# Designing a minibinder against hydroxypyruvate isomerase

A phenylalanine on a surface loop stands out at this site on hydroxypyruvate isomerase from Alphaproteobacteria, where small hydrophobic residues lie near many charged ones.

Target sequence: MLFSANLGFLFRDRPLPEAVSAARRHGFDAVECHWPYDTPAEELRTALIDADFRMQGLNTRPGDVAAGEFGLAALPGAVDRARAAIDEAIAYAAAIGAGNVHVMAGRSDGGIAAEDTFRANLDHACRAAAERGLSILIEPINLRDVAGYHLSRAEHAAEIITALGHANLKMMFDCYHLQIMQGDLTRLFEKHAAMVGHVQIAAVPDRGEPDAGELNYPDLLAAILRAGFTAPVGAEYKPRSGDTEAGLGWLPAFRKIGDLA

Starting binder, 88 residues: GFELAKYAFLYYFLLMELDYIIEIENAFNKRVEKKLDKEKAEELKEEYKELVEDAKEIAEKFEEGKYEEGKEEINELFKEKQKILKKL

Structure prediction before any mutation:
């Protein structure tokens, strides 16, 4: 099993280019991030090349988080801002050789205008990303952590992906979020496997290291691998001690998942 | 209602970011001690300690219901964190 270090959570005691280097030294197979925009793209690209890494993906800017925004794409009053954030993310992703851009939906009233807006902005994103050889991801996010988030269930993501019909539109299957919202993750993944572009893990309920908590990740990840997802799995968790390196004891054991399946 | 849901999300998310700042202090200190000479390491550890103290003060404002004041200060806190990390 291959793993991506999510640098929005891991190695946060150092600048992003140095976090890339640290992920290589500690045995990760890839990296991913949230919002790398404060790092010049050329600096991040150089760090990725030096580490022999591909960046799995990055997010569109979340908007004014202090004002309660957490994504812009489903906000009917923010179409110009959403498309600017999408275009920026695509340009940055292309400059660093990333594979994916996660278009953040945002917090909405869940109504028809929000859904129509989200789908229109995703159509824009998919067309622009395809010109650069990039994929667009949409992620169901749990409503306990992010009240009012527009997209919170795998079925909703699957309906959007099917309706828009872009070959480069995929689901980000975050096991932490989907366990909180739905459970039954092995069957849920098998049902949607063909449209999954990235998988992420963290313990539930505390979002800590994945070798504890209520999810049996060795069994779940073996099933994900058998269902055909072979790209690096994103480790997106909050280190329980605050020290990323001290909590990496899970990684050697998890790399063996699927070896004797 | 909607206003309570807005502040519940803001409170949860921003507290998580403040906890990151507080909880990584030991890892940050170990790293500066390994990478920098003794004088520079002590200066940067003191700057980070001040950042941690500011993060705790902002968390107290959220606990006291001073949400507007707390969120204004948190943007300044994040900018200061970036400046400190760039010195490493």
């Amino acid at each position: 099993m291959l793993f991506s270090a999510n640098l929005g959570f891991l190695f946060r005691d150092r600048p992003l280019p140095e976090a890339v280097s640290a992920a290589r030294r500690h045995g990760f197979d890839a990296v991913e991030c949230h919002w790398p925009y404060d790092t010049p793209a050329e600096e991040l690209r150089t760090a990725l090349i030096d580490a022999d890494f591909r960046m799995q993906g990055l997010n569109t800017r979340p908007g004014d988080v202090a004002a309660g925004e957490f994504g812009l794409a489903a906000l009917p009053g923010a179409v110009d801002r959403a498309r600017a954030a999408i275009d920026e993310a695509i340009a940055y992703a292309a400059a660093i050789g990333a594979g994916n851009v996660h278009v953040m939906a945002g917090r909405s009233d869940g109504g028809i205008a929000a859904e129509d807006t989200f789908r229109a902005n995703l159509d824009h994103a998919c067309r622009a990303a395809a010109e650069r050889g990039l994929s667009i991801l949409i992620e169901p996010i749990n409503l306990r952590d992010v009240a009012g988030y527009h997209l919170s269930r795998a079925e909703h993501a699957a309906e959007i992906i099917t309706a828009l019909g872009h070959a480069n539109l995929k689901m980000m299957f975050d096991c932490y979020h989907l366990q909180i919202m739905q459970g039954d993750l092995t069957r849920l993944f098998e049902k949607h496997a063909a449209m999954v572009g990235h998988v992420q893990i963290a313990a539930v309920p505390d979002r800590g290291e994945p070798d504890a908590g209520e999810l049996n990740y060795p069994d779940l990840l073996a099933a994900i691998l058998r269902a055909g997802f072979t790209a690096p799995v994103g480790a997106e968790y909050k280190p329980r001690s605050g020290d990323t390196e001290a909590g990496l004891g899970w990684l050697p054991a998890f790399r063996k998942i699927g070896d004797l399946a | 209602g909607f206003e309570l849901a807005k502040y519940a999300f803001l409170y949860y998310f921003l507290l998580m970011e403040l906890d990151y700042i507080i909880e990584i202090e030991n890892a940050f200190n170990k790293r500066v001690e390994k990478k920098l000479d003794k004088e520079k390491a002590e200066e940067l550890k003191e700057e980070y300690k001040e950042l941690v103290e500011d993060a705790k003060e902002i968390a107290e404002k959220f606990e006291e219901g001073k949400y507007e004041e707390g969120k204004e200060e948190i943007n300044e806190l994040f900018k200061e964190k970036q400046k400190i990390l760039k010195k490493l």

All structures here are computed, and the effect of each substitution is inferred from a predicted interface rather than measured. Each mutant is compared with the template, the best design so far.

## K6W, D19W, F28N and K81W

What do three tryptophans and an asparagine do? They are predicted to be strongly deleterious, leaving no reliable pose. In the template, binder Lys6 touches target Ala67 and binder Asp19 pairs with target Lys238. Added bulk or the lost charge pair could be responsible, but the four substitutions cannot be separated.

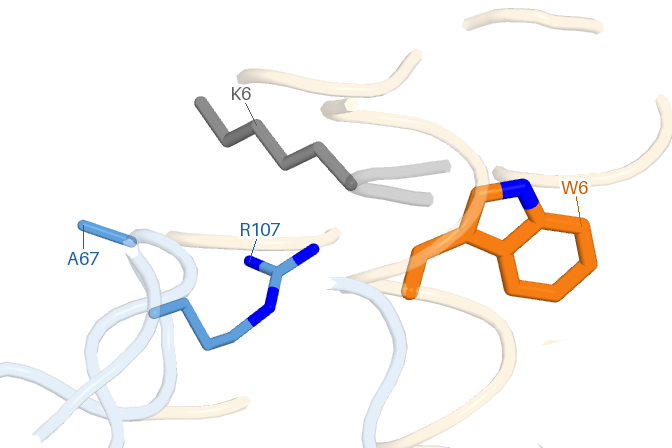
K6W, overlaid on the earlier pose near target Ala67 and Arg107, with the old side chain gray, the new one orange and target residues blue. In every panel, a dashed line is a polar contact in that particular model; the discussion ignores those that don't recur across predictions.

## F13Q

Can glutamine replace Phe13 in the binder's first helix? The mutant is inferior by the score. Gln13 still reaches target Val65 and Phe70, and adds Trp35, but an amide probably suits this hydrophobic patch less than a ring does. Binder Tyr12 also loses its hydrogen bond to target Asp145.

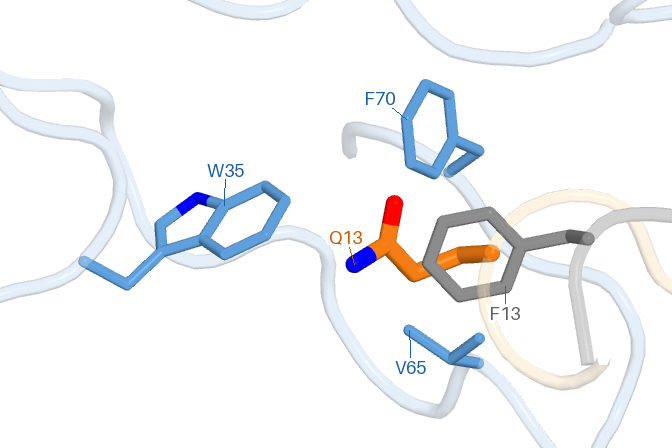
F13Q beside target Trp35, Val65 and Phe70.

## L85S

What about serine at position 85, in the binder's third helix? It is predicted to diminish binding. Leu85 rests against target Arg14, whereas the shorter, polar serine makes no lasting contact. Binder Leu88 leaves that arginine too.

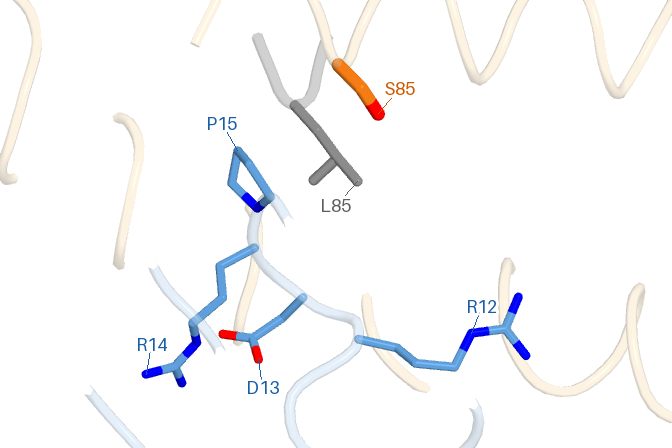
L85S near target Arg12, Asp13, Arg14 and Pro15.

## E23Y and L88F

How do two new aromatic rings fare? The pair is predicted to be deleterious. Binder Tyr23 lies along the target's Lys238–Gly242 loop and hydrogen-bonds to its backbone, but gives up Glu23's salt bridge to Lys238. At the binder's tip, Phe88 only grazes target Glu18, where leucine touched Arg14.

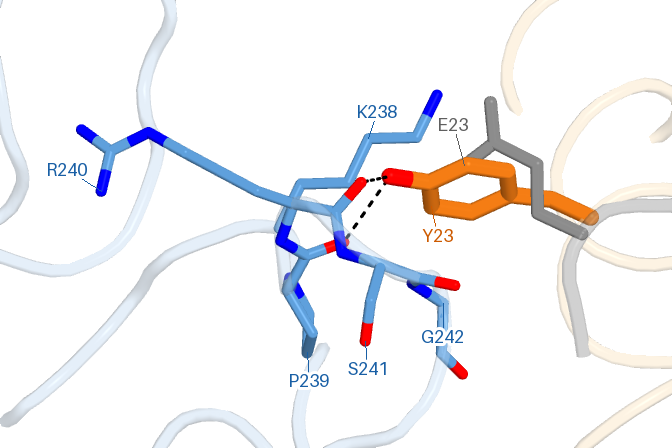
E23Y along the target loop from Lys238 to Gly242.

## F9L and L10Q

What follows from changing these first-helix neighbours? The predicted effect is neutral, so the template stays. Binder Phe9 lies against target Phe70, Arg107 and Val146; Leu9 instead touches Ala147 and makes a backbone hydrogen bond to Arg107. Binder Gln10 loses leucine's contact with target Ala66. The gains may offset the losses.

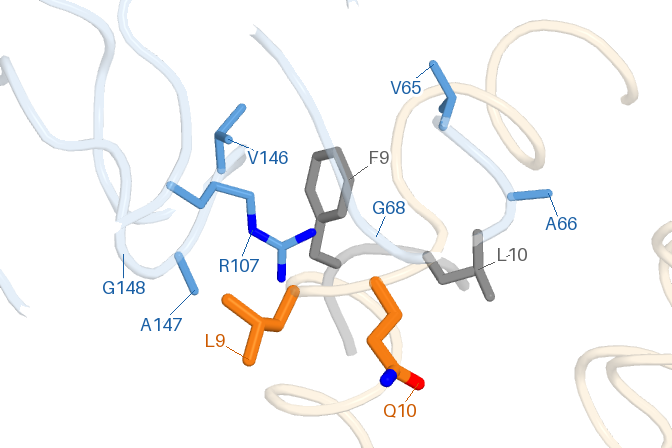
F9L and L10Q near target Ala66, Arg107, Val146 and Ala147.

## R31G

What happens with glycine at binder position 31? It is predicted to diminish binding sharply, and no dependable pose emerges. Arg31 lies against target Arg14 and forms a salt bridge with Glu18, despite the positive charges nearby. Glycine can do neither and may also loosen the helix.

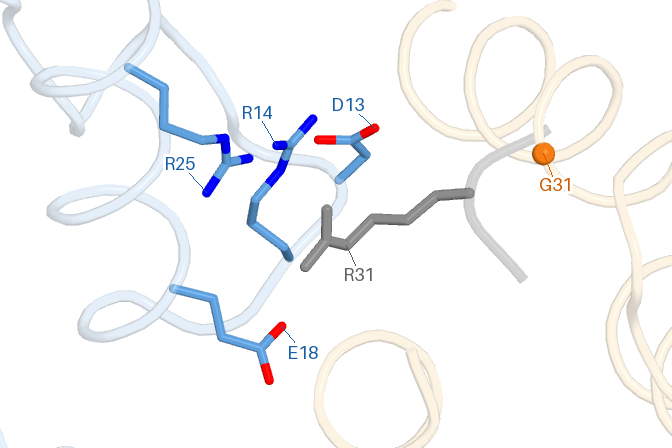
R31G near target Asp13, Arg14, Glu18 and Arg25.

## L14F and Y20D

How does the binder respond to gaining one ring and losing another? The mutant is far superior by the score and becomes the template. Binder Phe14 reaches target Val65 and Ala66, where leucine had no stable contact. Binder Asp20 gives up tyrosine's contacts with target Phe9 and Lys238 but forms a salt bridge with Arg12. Wider hydrophobic coverage, charge pairing or both could explain the gain.

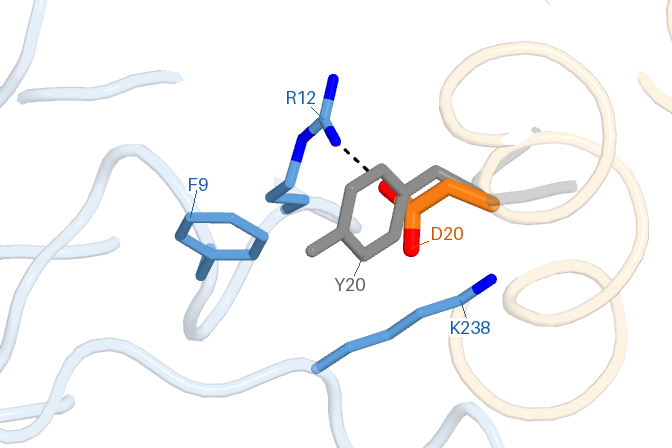
Y20D among target Phe9, Arg12 and Lys238.

## K81Q

Does a neutral residue at binder position 81 matter? The score is essentially unchanged, and the template is kept. Glutamine removes the positive charge that Lys81 holds near target Arg12 but makes no lasting contact, suggesting that this repulsion costs little.

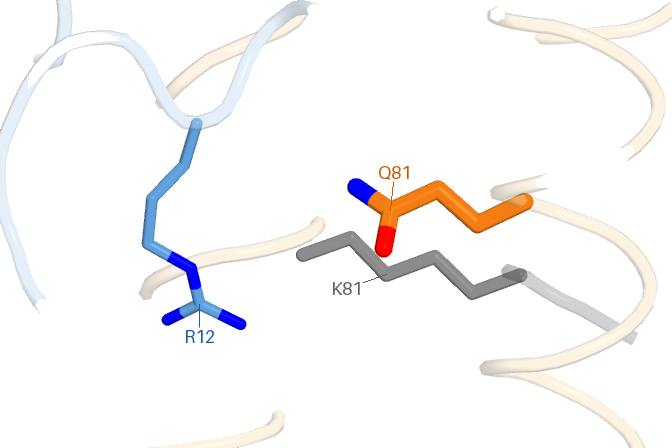
K81Q near target Arg12.

## E23N, A27S, K81R and Q82K

What do these changes in the first and third helices bring? Together they are predicted to be beneficial, and all four carry forward. Binder Ser27 adds a hydrogen bond to target Asp13, Arg81 bonds to the target's Arg12 backbone, and Lys82 pairs with target Asp38. These polar links may outweigh the salt bridge to target Lys238 that binder Asn23 gives up, though none is tested alone.

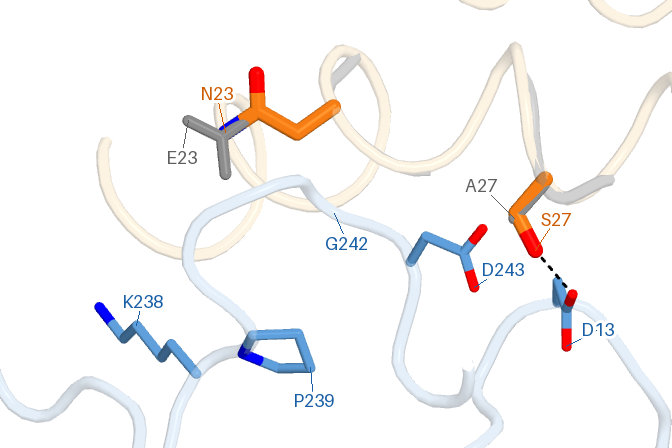
A27S and E23N near target Asp13, Lys238, Gly242 and Asp243.

## L88S

And serine as the binder's last residue? It is predicted to boost binding and joins the template. Ser88 only brushes target Pro15 and Glu18, where leucine leaned on Arg14. Meanwhile, binder Phe28 and Arg31 gain contacts with target Asp13, and binder Leu10 with target Gly68. A smaller tip may let the first helix settle more closely.

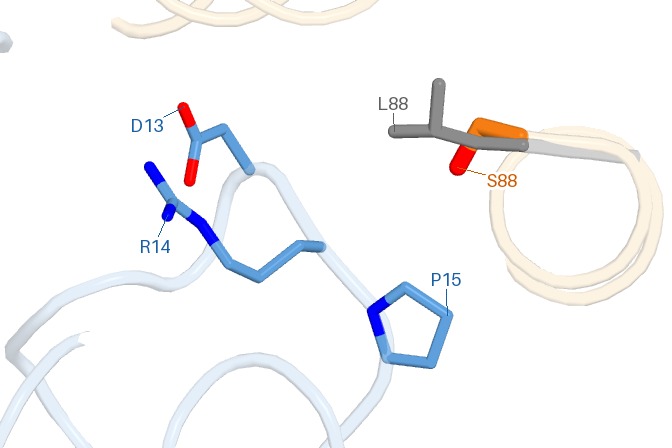
L88S near target Asp13, Arg14 and Pro15.

## E17D and R31Y

How do a shorter acid and a tyrosine compare? This mutant is inferior by the score. Binder Asp17, one carbon shorter than glutamate, loses the salt bridge to target Arg12. Binder Tyr31 rests on target Arg14 and Pro15 but lacks arginine's bonds to Glu18 and the Asp13 backbone. Either loss could matter.

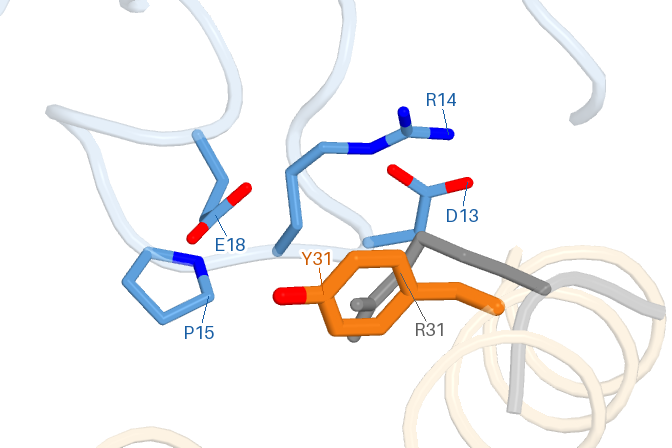
R31Y near target Asp13, Arg14, Pro15 and Glu18.

## F13L

Is leucine a match for binder Phe13? The substitution is predicted to be deleterious. Leu13 scarcely reaches target Val65 and Phe70, which phenylalanine covers. Taken with F13Q, this suggests that the patch favors a large ring, and that hydrophobicity alone is insufficient.

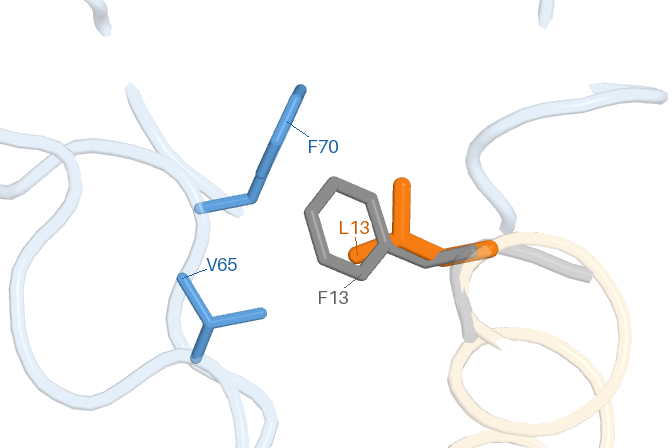
F13L beside target Val65 and Phe70.

## M16Y, N23L, K35P and Y67M

What comes of these four substitutions? They are predicted to diminish binding greatly, with no credible pose. In the template, binder Met16 and Asn23 barely meet the target, while binder Lys35 pairs with target Glu18 and binder Tyr67 bonds to the target's Ala66 backbone. Proline could also distort the first helix, but the cause is unresolved.

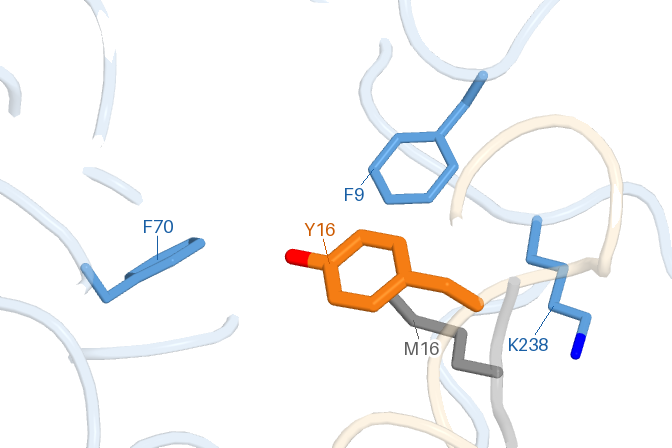
M16Y near target Phe9, Phe70 and Lys238.

## F14Q and F28K

Can polar residues replace these two binder rings? The mutant is far inferior by the score, and its placement is uncertain. In the template, Phe14 covers target Val65 and Ala66, and Phe28 touches target Asp13. Losing either ring may cost packing at the interface or within the binder.

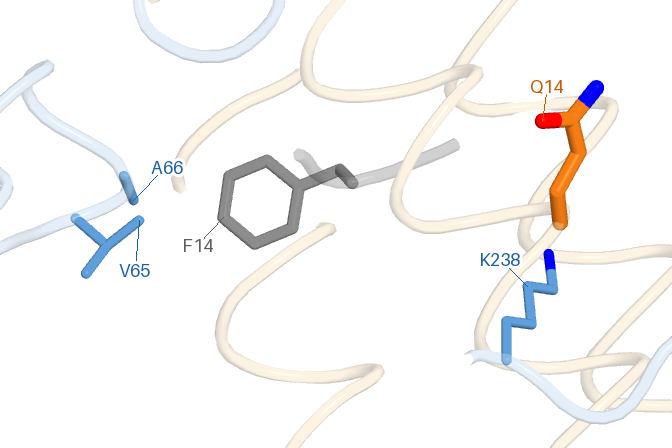
F14Q, overlaid on the earlier pose, with target Val65, Ala66 and Lys238.

## A5E, D20F, K66E and K82E

What about three glutamates and a phenylalanine? The combination is predicted to be neutral and is not kept. Binder Glu5 retains alanine's backbone bond to target Arg107, position 66 stays out of contact, and Glu82 loses lysine's pairing with target Asp38. Binder Phe20 trades the salt bridge to target Arg12 for packing against Phe9, Arg12 and Lys238. Neither salt bridge appears essential.

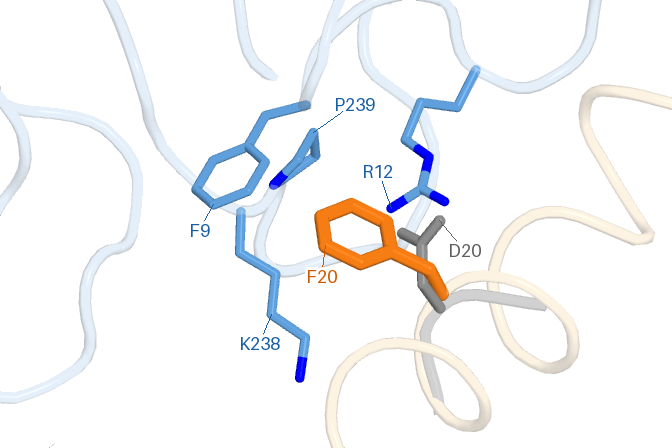
D20F among target Phe9, Arg12, Lys238 and Pro239.

## K6Q and E17D

How do these two first-helix substitutions fare? They are predicted to be strongly deleterious. Binder Gln6 exchanges lysine's contact with target Gly68 for a hydrogen bond to the Ala67 backbone, and binder Ala5 loses its bond to target Arg107. Binder Asp17 again fails to reach target Arg12. Both mutants carrying E17D score worse, which casts suspicion on it without isolating it.

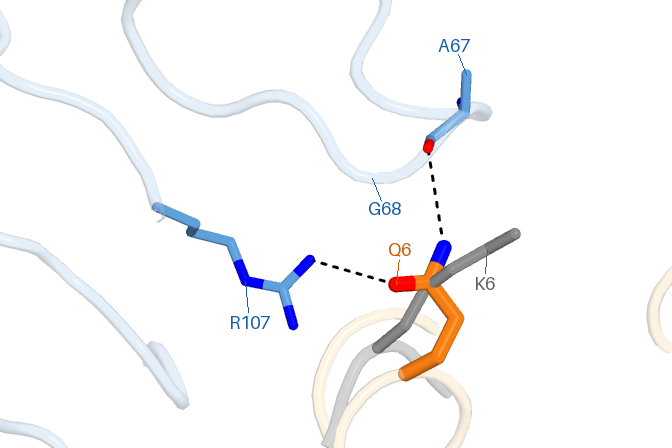
K6Q near target Ala67, Gly68 and Arg107.

## What does this target want from a binder?

The best design carries L14F, Y20D, E23N, A27S, K81R, Q82K and L88S. It is far superior to the start by the score, and its interface is confidently predicted.

Final sequence: GFELAKYAFLYYFFLMELDDIINIENSFNKRVEKKLDKEKAEELKEEYKELVEDAKEIAEKFEEGKYEEGKEEINELFKERKKILKKS

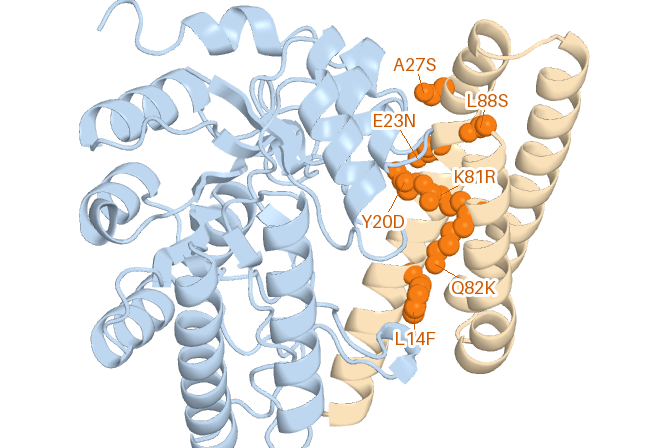
The final complex, with the target pale blue, the binder pale orange and side chains that differ from the start as orange spheres.

The predictions favor a first helix that offers rings to the target's Val65, Ala66 and Phe70 patch. Binder Phe13 has the clearest support, with Phe14 backed by paired substitutions. Positions 9 and 10 appear more tolerant.

Along the target's charged loops, they favor long side chains that reach their partners: binder Glu17 for target Arg12, and binder Arg31 for target Glu18 and the Asp13 backbone. Binder Ser27, Arg81 and Lys82 add polar links, supported only as a group. Position 20 appears to accept an acid or a ring, and position 88 does better with serine than leucine.

The predictions argue against glutamine or leucine at binder position 13, glycine at 31, serine at 85 and, less certainly, aspartate at 17.